# Minibinder design against Myxine glutinosa peptidyl-tRNA hydrolase 2, mitochondrial-like

Target sequence: MVIRTIDMASTIRAREDGEEKLVLVVRSDLGMRKGKVAAQCAHAAVSAYKRAALHNAEGLQRWEHRGQPKEVLRAQDEKALSYLLTHARILGLQVSPVDDTLRTLIAPGSCTVLGIGPGAAGIIDIVTGHLNRY

Starting binder: SSSEEIKEALKKLIRAAFKLALEVALMVIKYNNNGNGDGGDDDDDDDDDDAFEDLMEILRKIMKEVLEELRELLSS

All structures here are computer models, and every binding outcome is a prediction drawn from them, not a measurement.

## The two binder helices

The first mutant has arginine in place of the binder's Glu69, which forms a salt bridge with target Lys50. Its predicted affinity is about level with the starting design, which remains the current lead. Arg69 makes no lasting contact, so this salt bridge appears dispensable.

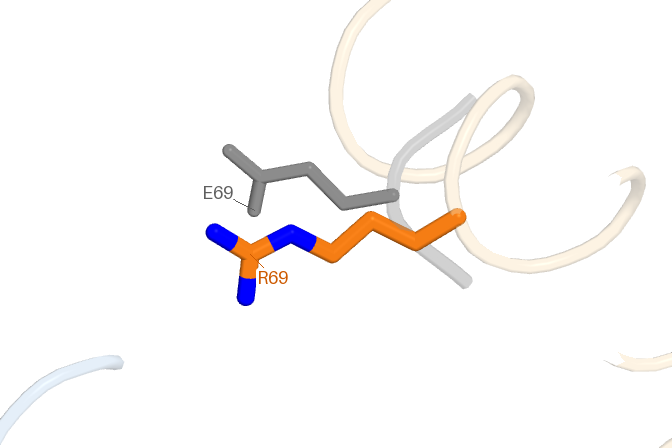
Arginine in place of Glu69, with the old binder overlaid on the new pose, the old side chain gray and the new one orange, and no target residue (blue in these close-ups) near enough to draw. Dashes in these pictures mark polar contacts in a single prediction; the text follows the consensus of the predictions, so the two can differ.

Next come asparagine in place of Ala21, isoleucine in place of Val24 and isoleucine in place of Glu69. Ala21 grazes target Ala42 and Val46, Val24 nestles among target Leu24, Cys41, Ala42, Ala45 and Lys70, and Glu69 pairs with target Lys50. In silico, this mutant should bind more weakly than the current lead. It has no reliable pose. Larger side chains at 21 and 24 may crowd a close fit, though no replacement is tested alone.

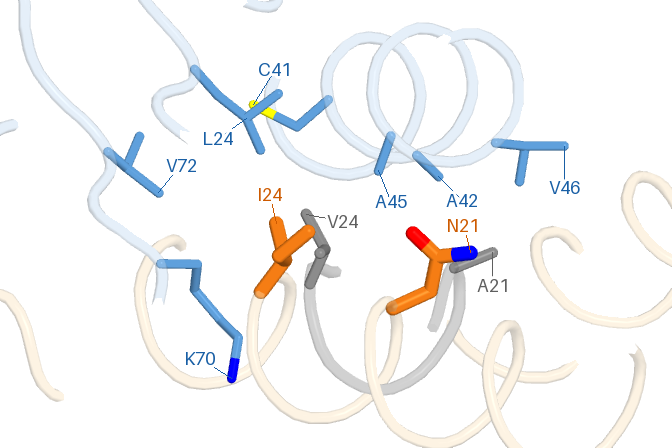
Isoleucine in place of Val24 and asparagine in place of Ala21, with target Leu24, Cys41, Ala42, Ala45, Val46, Lys70 and Val72.

Glycine goes in place of the binder's Glu65, which has no persistent target contact. The replacement is predicted to be neutral for affinity and is not kept. Gly65 makes no contact either, which probably explains the tolerance.

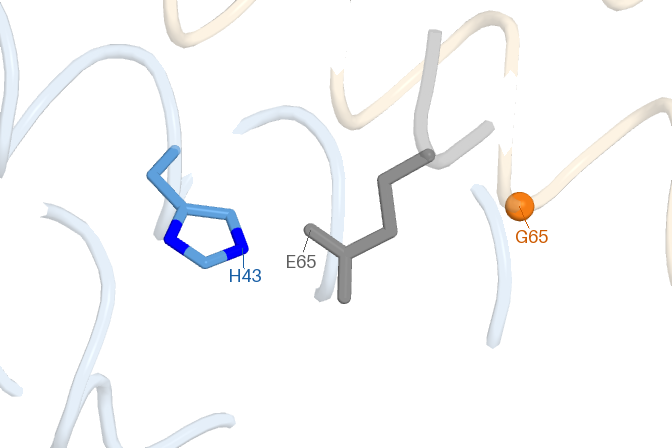
Glycine in place of Glu65, with target His43.

The next mutant has methionine in place of Glu23 and isoleucine in place of Val28. Glu23 forms a salt bridge with target Lys70, while Val28 rests against target Val37, Ala38, Cys41, Val72 and Tyr134. Here the pair lowers predicted binding and is dropped. Met23 only brushes target Gln68 and Lys70, Ile28 loses Tyr134, and binder Leu20 comes away from Lys70. Either the missing charge pair or the extra bulk could be responsible.

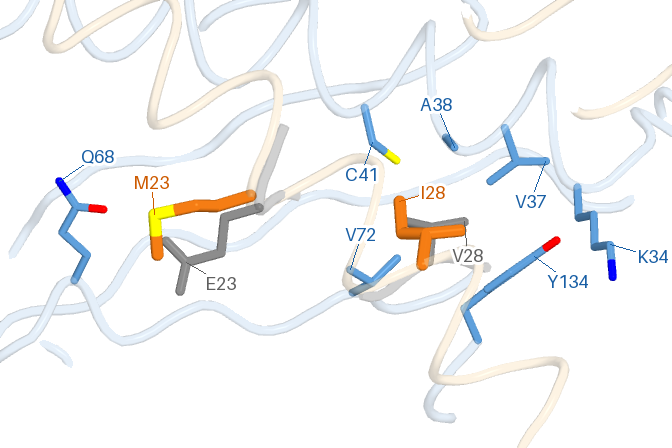
Isoleucine in place of Val28 and methionine in place of Glu23, with target Lys34, Val37, Ala38, Cys41, Gln68, Val72 and Tyr134.

Another combines asparagine in place of Tyr31, arginine in place of Ile58 and methionine in place of Leu59. Tyr31 lies against target Val72 and Tyr134, Ile58 meets target Ala39 and Leu102, and Leu59 has no regular partner. Computed affinity roughly matches the current lead, which stays. Asn31 hydrogen-bonds through its backbone to target Lys34 and also bonds to the backbone of Tyr134, while Arg58 and Met59 hold no contact. The new bonds may offset the lost packing.

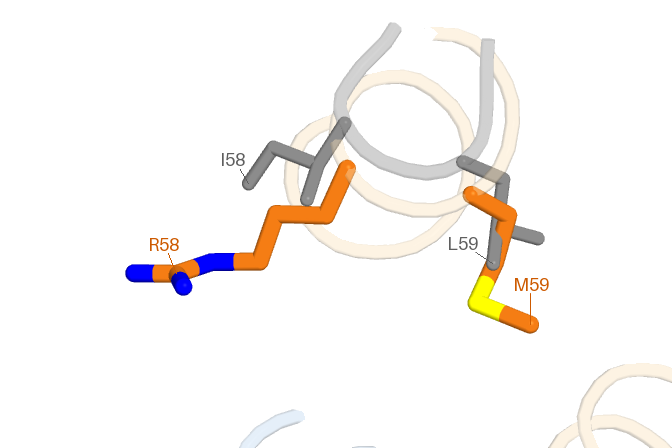
Arginine in place of Ile58 and methionine in place of Leu59, with the old binder overlaid on the new pose and no target residue in range.

Glutamate goes in place of Asp48, a residue at the start of the binder's second helix with no stable target contact. In silico, this should not alter affinity, and it is not kept. Glu48 preserves the charge and likewise finds no partner.

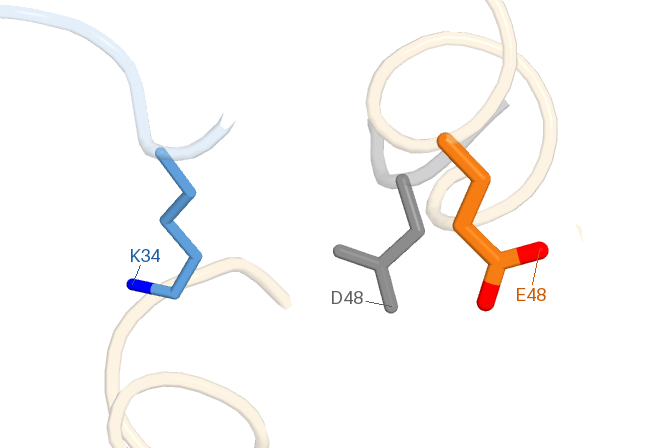
Glutamate in place of Asp48, with target Lys34.

## The face of the first helix and the surface around target Lys50

This mutant carries glutamine in place of Ala21, asparagine in place of Ala25 and phenylalanine in place of Tyr31. Ala21 lightly touches target Ala42 and Val46, Ala25 skims target Ala38, and Tyr31 contacts target Val72 and Tyr134. Together the replacements sharply reduce predicted affinity and are discarded. No dependable pose emerges. The alanines face a nonpolar stretch of target helix, where larger polar groups plausibly lack both room and partners, though Phe31 may contribute.

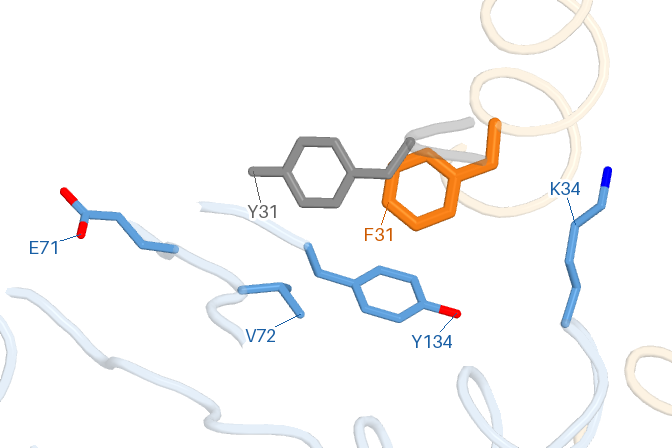
Phenylalanine in place of Tyr31, with the mutant overlaid on the earlier design's pose beside target Lys34, Glu71, Val72 and Tyr134.

Arginine goes in place of the binder's Ala17, which sits against target Val46. Here predicted binding holds steady, so the current lead stands. Arg17 keeps Val46 and reaches target Lys50, bringing like charges together. Binder Asp54 and Ile58 gain contacts while Leu13 and Leu20 lose some, so the effects may cancel.

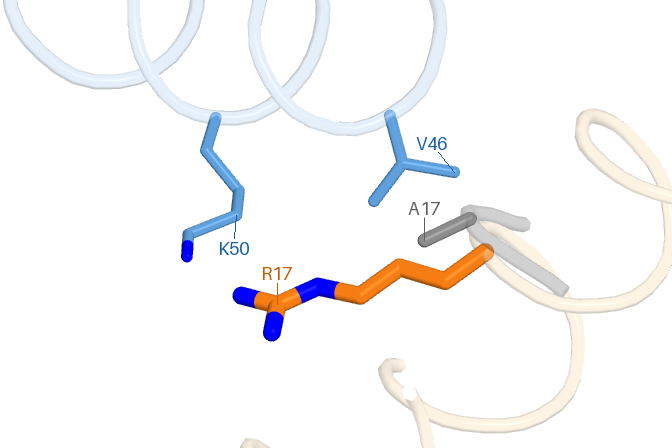
Arginine in place of Ala17, with target Val46 and Lys50.

Threonine goes in place of Glu69, the binder's salt-bridge partner for target Lys50. Modelled affinity is on a par with the current lead, and the replacement is not kept. Thr69 leans on target Lys50 and Leu54, and binder Leu73 also reaches Leu54. As with arginine, an acid seems unnecessary at this position.

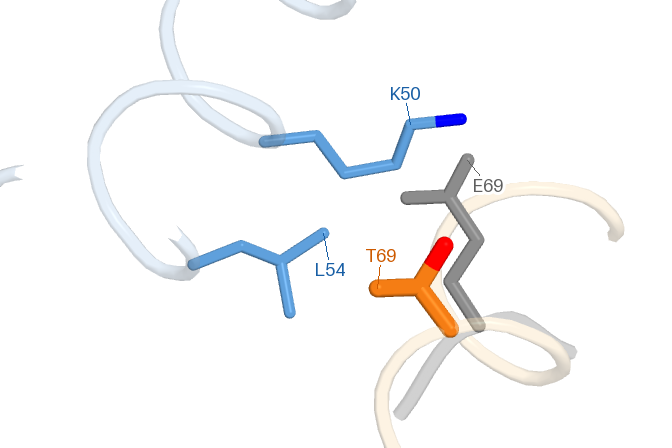
Threonine in place of Glu69, with the old binder overlaid on the new pose beside target Lys50 and Leu54.

The next mutant has glutamine in place of Leu20, glutamate in place of Met27 and glutamine in place of Ile62. Leu20 fits among target Ala45, Tyr49, Trp63 and Lys70, Met27 lies along Lys70, and Ile62 touches target His43. In silico, affinity should fall steeply, and the set is dropped. The complex cannot be modelled with confidence. Every replacement trades a hydrophobic contact residue for a polar one, probably making burial costly.

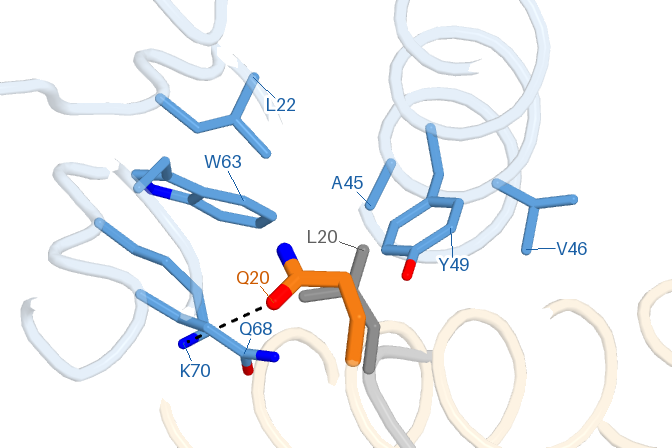
Glutamine in place of Leu20, with target Leu22, Ala45, Val46, Tyr49, Trp63, Gln68 and Lys70.

## Around target Tyr134 and Tyr49

Glutamine in place of Tyr31 comes with histidine in place of Asn32. Tyr31 contacts target Val72 and Tyr134, and Asn32 contacts target Lys34. The pair enhances predicted affinity, and this mutant becomes the current lead. Gln31 hydrogen-bonds to the backbone of Val72 while staying against Tyr134. His32 keeps Lys34 and both touches and hydrogen-bonds to Tyr134, and binder Met27 gains target Glu71. This edge seems to suit side chains that combine packing with hydrogen bonding, though neither replacement can take sole credit.

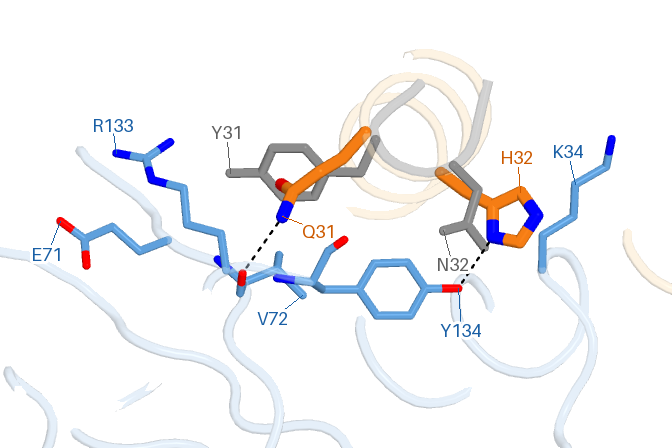
Glutamine in place of Tyr31 and histidine in place of Asn32, with target Lys34, Glu71, Val72, Arg133 and Tyr134.

Next are valine in place of Leu13, aspartate in place of Val66 and valine in place of Leu73. Of the old residues, only Leu13 holds a contact, with target Tyr49. Here the set raises predicted binding and is carried forward. Val13 only grazes Tyr49 and Val73 has no partner, but Asp66 forms a salt bridge with target Lys50, taking over one that binder Glu65 makes in the preceding lead. Binder Ile29 gains target Lys34, and Ile58 gains target Thr101 and Leu102. A better-placed acid or a better-seated second helix may explain the gain.

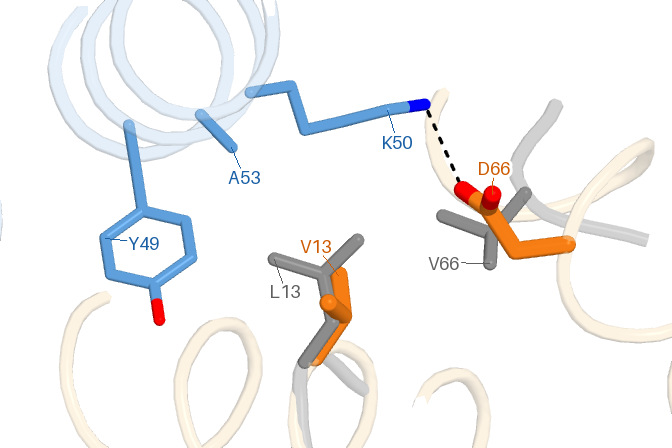
Valine in place of Leu13 and aspartate in place of Val66, with target Tyr49, Lys50 and Ala53.

This mutant has alanine in place of Leu20 and arginine in place of Val28. Leu20 occupies the site by target Tyr49 and Trp63, and Val28 the one by target Val37, Cys41 and Val72. Predicted affinity is far below the current lead, and both are dropped. No trustworthy pose is found. Alanine probably leaves a cavity, while arginine would force a long, charged chain into a snug nonpolar site.

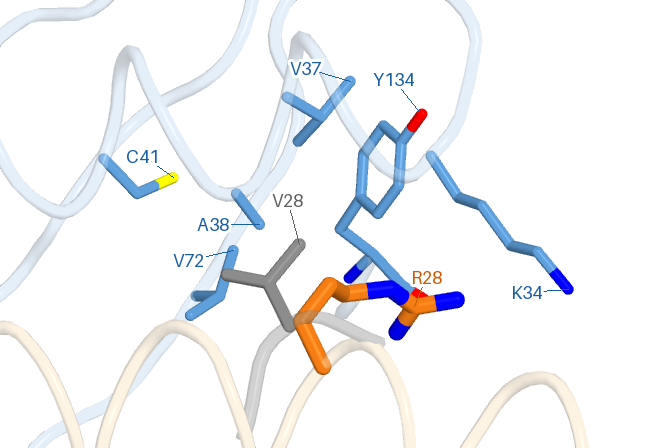
Arginine in place of Val28, with target Lys34, Val37, Ala38, Cys41, Val72 and Tyr134.

Tyrosine in place of Leu20 is paired with tryptophan in place of Asp44. Leu20 contacts target Ala45, Tyr49, Trp63 and Lys70, and Asp44, in the binder's loop, touches target Lys34. In silico, the pair should lower affinity, so the current lead stays. Tyr20 retains Tyr49 and Trp63, reaches target Gln68 and hydrogen-bonds to target Glu64, but gives up Ala45 and Lys70. Trp44 still touches Lys34. The binder's loop gains contacts while its second helix loses some, suggesting that the added bulk shifts the binder.

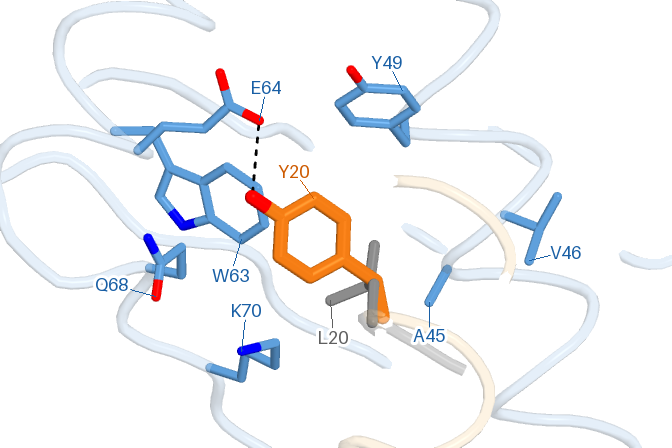
Tyrosine in place of Leu20, with target Ala45, Val46, Tyr49, Trp63, Glu64, Gln68 and Lys70.

## Along the target helix from Gly35 to Tyr49

The next mutant has isoleucine in place of Arg15, serine in place of Ala17 and glutamate in place of Asn34. Ala17 touches target Val46, and the others have no lasting contact. The replacements enhance predicted affinity, giving a new current lead. Ser17 meets both Val46 and target Tyr49, while Ile15 and Glu34 hold no contact in this model. Binder Val13 settles against Tyr49 and Asp50 pairs with target Arg33, but Ile62 loses contacts. These mixed shifts do not clearly explain the gain.

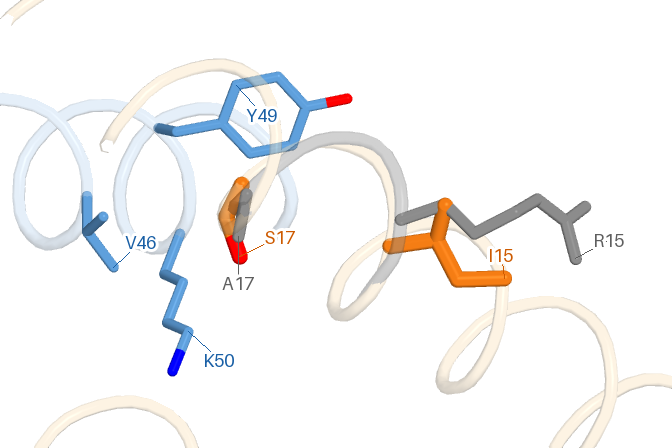
Serine in place of Ala17 and isoleucine in place of Arg15, with target Val46, Tyr49 and Lys50.

Glycine goes in place of the binder's Ala25, which skims target Ala38 and Ala42. Here the replacement raises predicted binding and joins the current lead. Gly25 only brushes Ala38, but binder Ala21 now rests on Ala42 and Asp46 hydrogen-bonds with target Lys34, while the salt bridges from binder Asp47 and Asp50 to target Arg33 disappear. Glycine usually costs helix stability, yet removing the methyl group may let the helices sit closer. That would also fit the steep predicted loss in the Asn25 mutant.

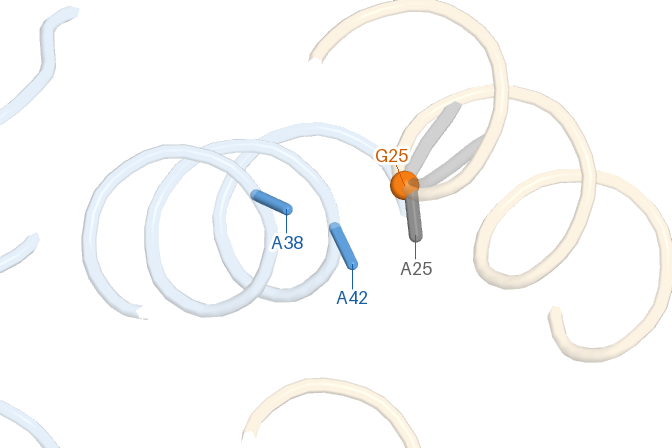
Glycine in place of Ala25, with target Ala38 and Ala42.

Another mutant has glutamine in place of Gly35, glutamate in place of Asp50 and valine in place of Leu55. Of these binder residues only Leu55 reaches the target, lightly, at Ala38 and Ala42. Computed affinity matches the current lead, and the set is not kept. Gln35 grazes target Tyr134, Glu50 has no partner and Val55 sits against Ala38, apparently too little change to matter.

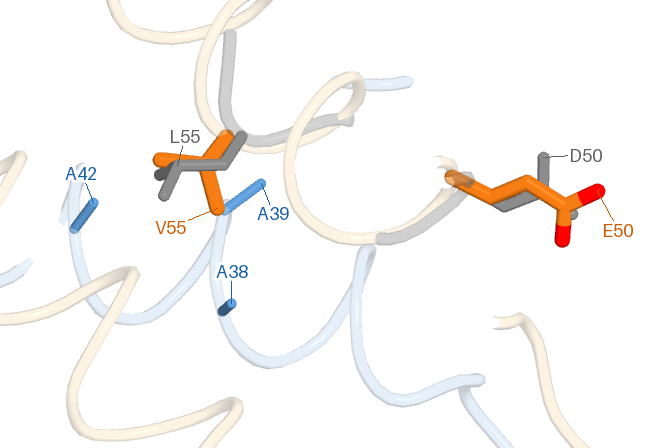
Valine in place of Leu55 and glutamate in place of Asp50, with target Ala38, Ala39 and Ala42.

## The resulting complex

The best design overall is the Gly25 mutant, which also carries Val13, Ile15, Ser17, Gln31, His32, Glu34, Asp66 and Val73. Its interface is modelled with confidence, and it is predicted to bind far better than the start.

Final binder: SSSEEIKEALKKVIIASFKLALEVGLMVIKQHNEGNGDGGDDDDDDDDDDAFEDLMEILRKIMKEDLEELREVLSS

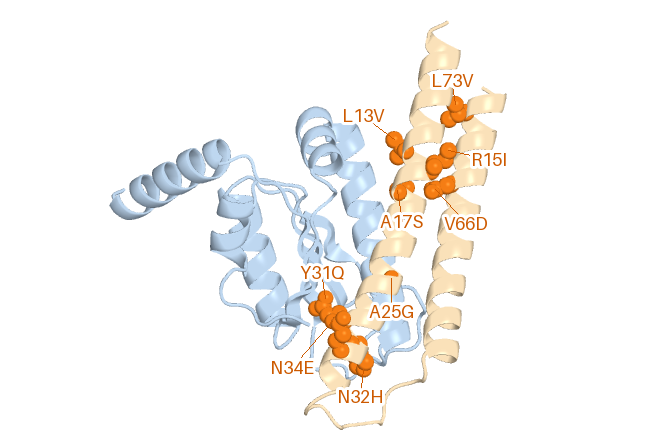
The whole final complex, with the target pale blue, the binder pale orange and the side chains that differ from the start as orange spheres.

## What the target wants

The predictions favor a first helix with closely fitted hydrophobic side chains: leucine at binder position 20 by target Tyr49 and Trp63, and valines at 24 and 28 on either side of target Cys41. Between them, positions 21 and 25 do best small, with alanine and glycine facing target Ala42 and Ala38. Position 17 is more forgiving.

At the edges, they favor glutamine and histidine at 31 and 32, hydrogen-bonding to target Val72 and Tyr134, and acids facing the target's basic residues. In the final model binder Glu23 pairs with Lys70, Glu34 with Arg133, Asp48 with Lys34, Asp54 with Lys36 and Asp66 with Lys50, although not every salt bridge matters, as position 69 shows.

They disfavor added bulk or polarity at 20, 21, 24, 25 and 28, and a much smaller side chain at 20. Those warnings come from mutants with several replacements, so they apply more firmly to the patch as a whole than to any single position.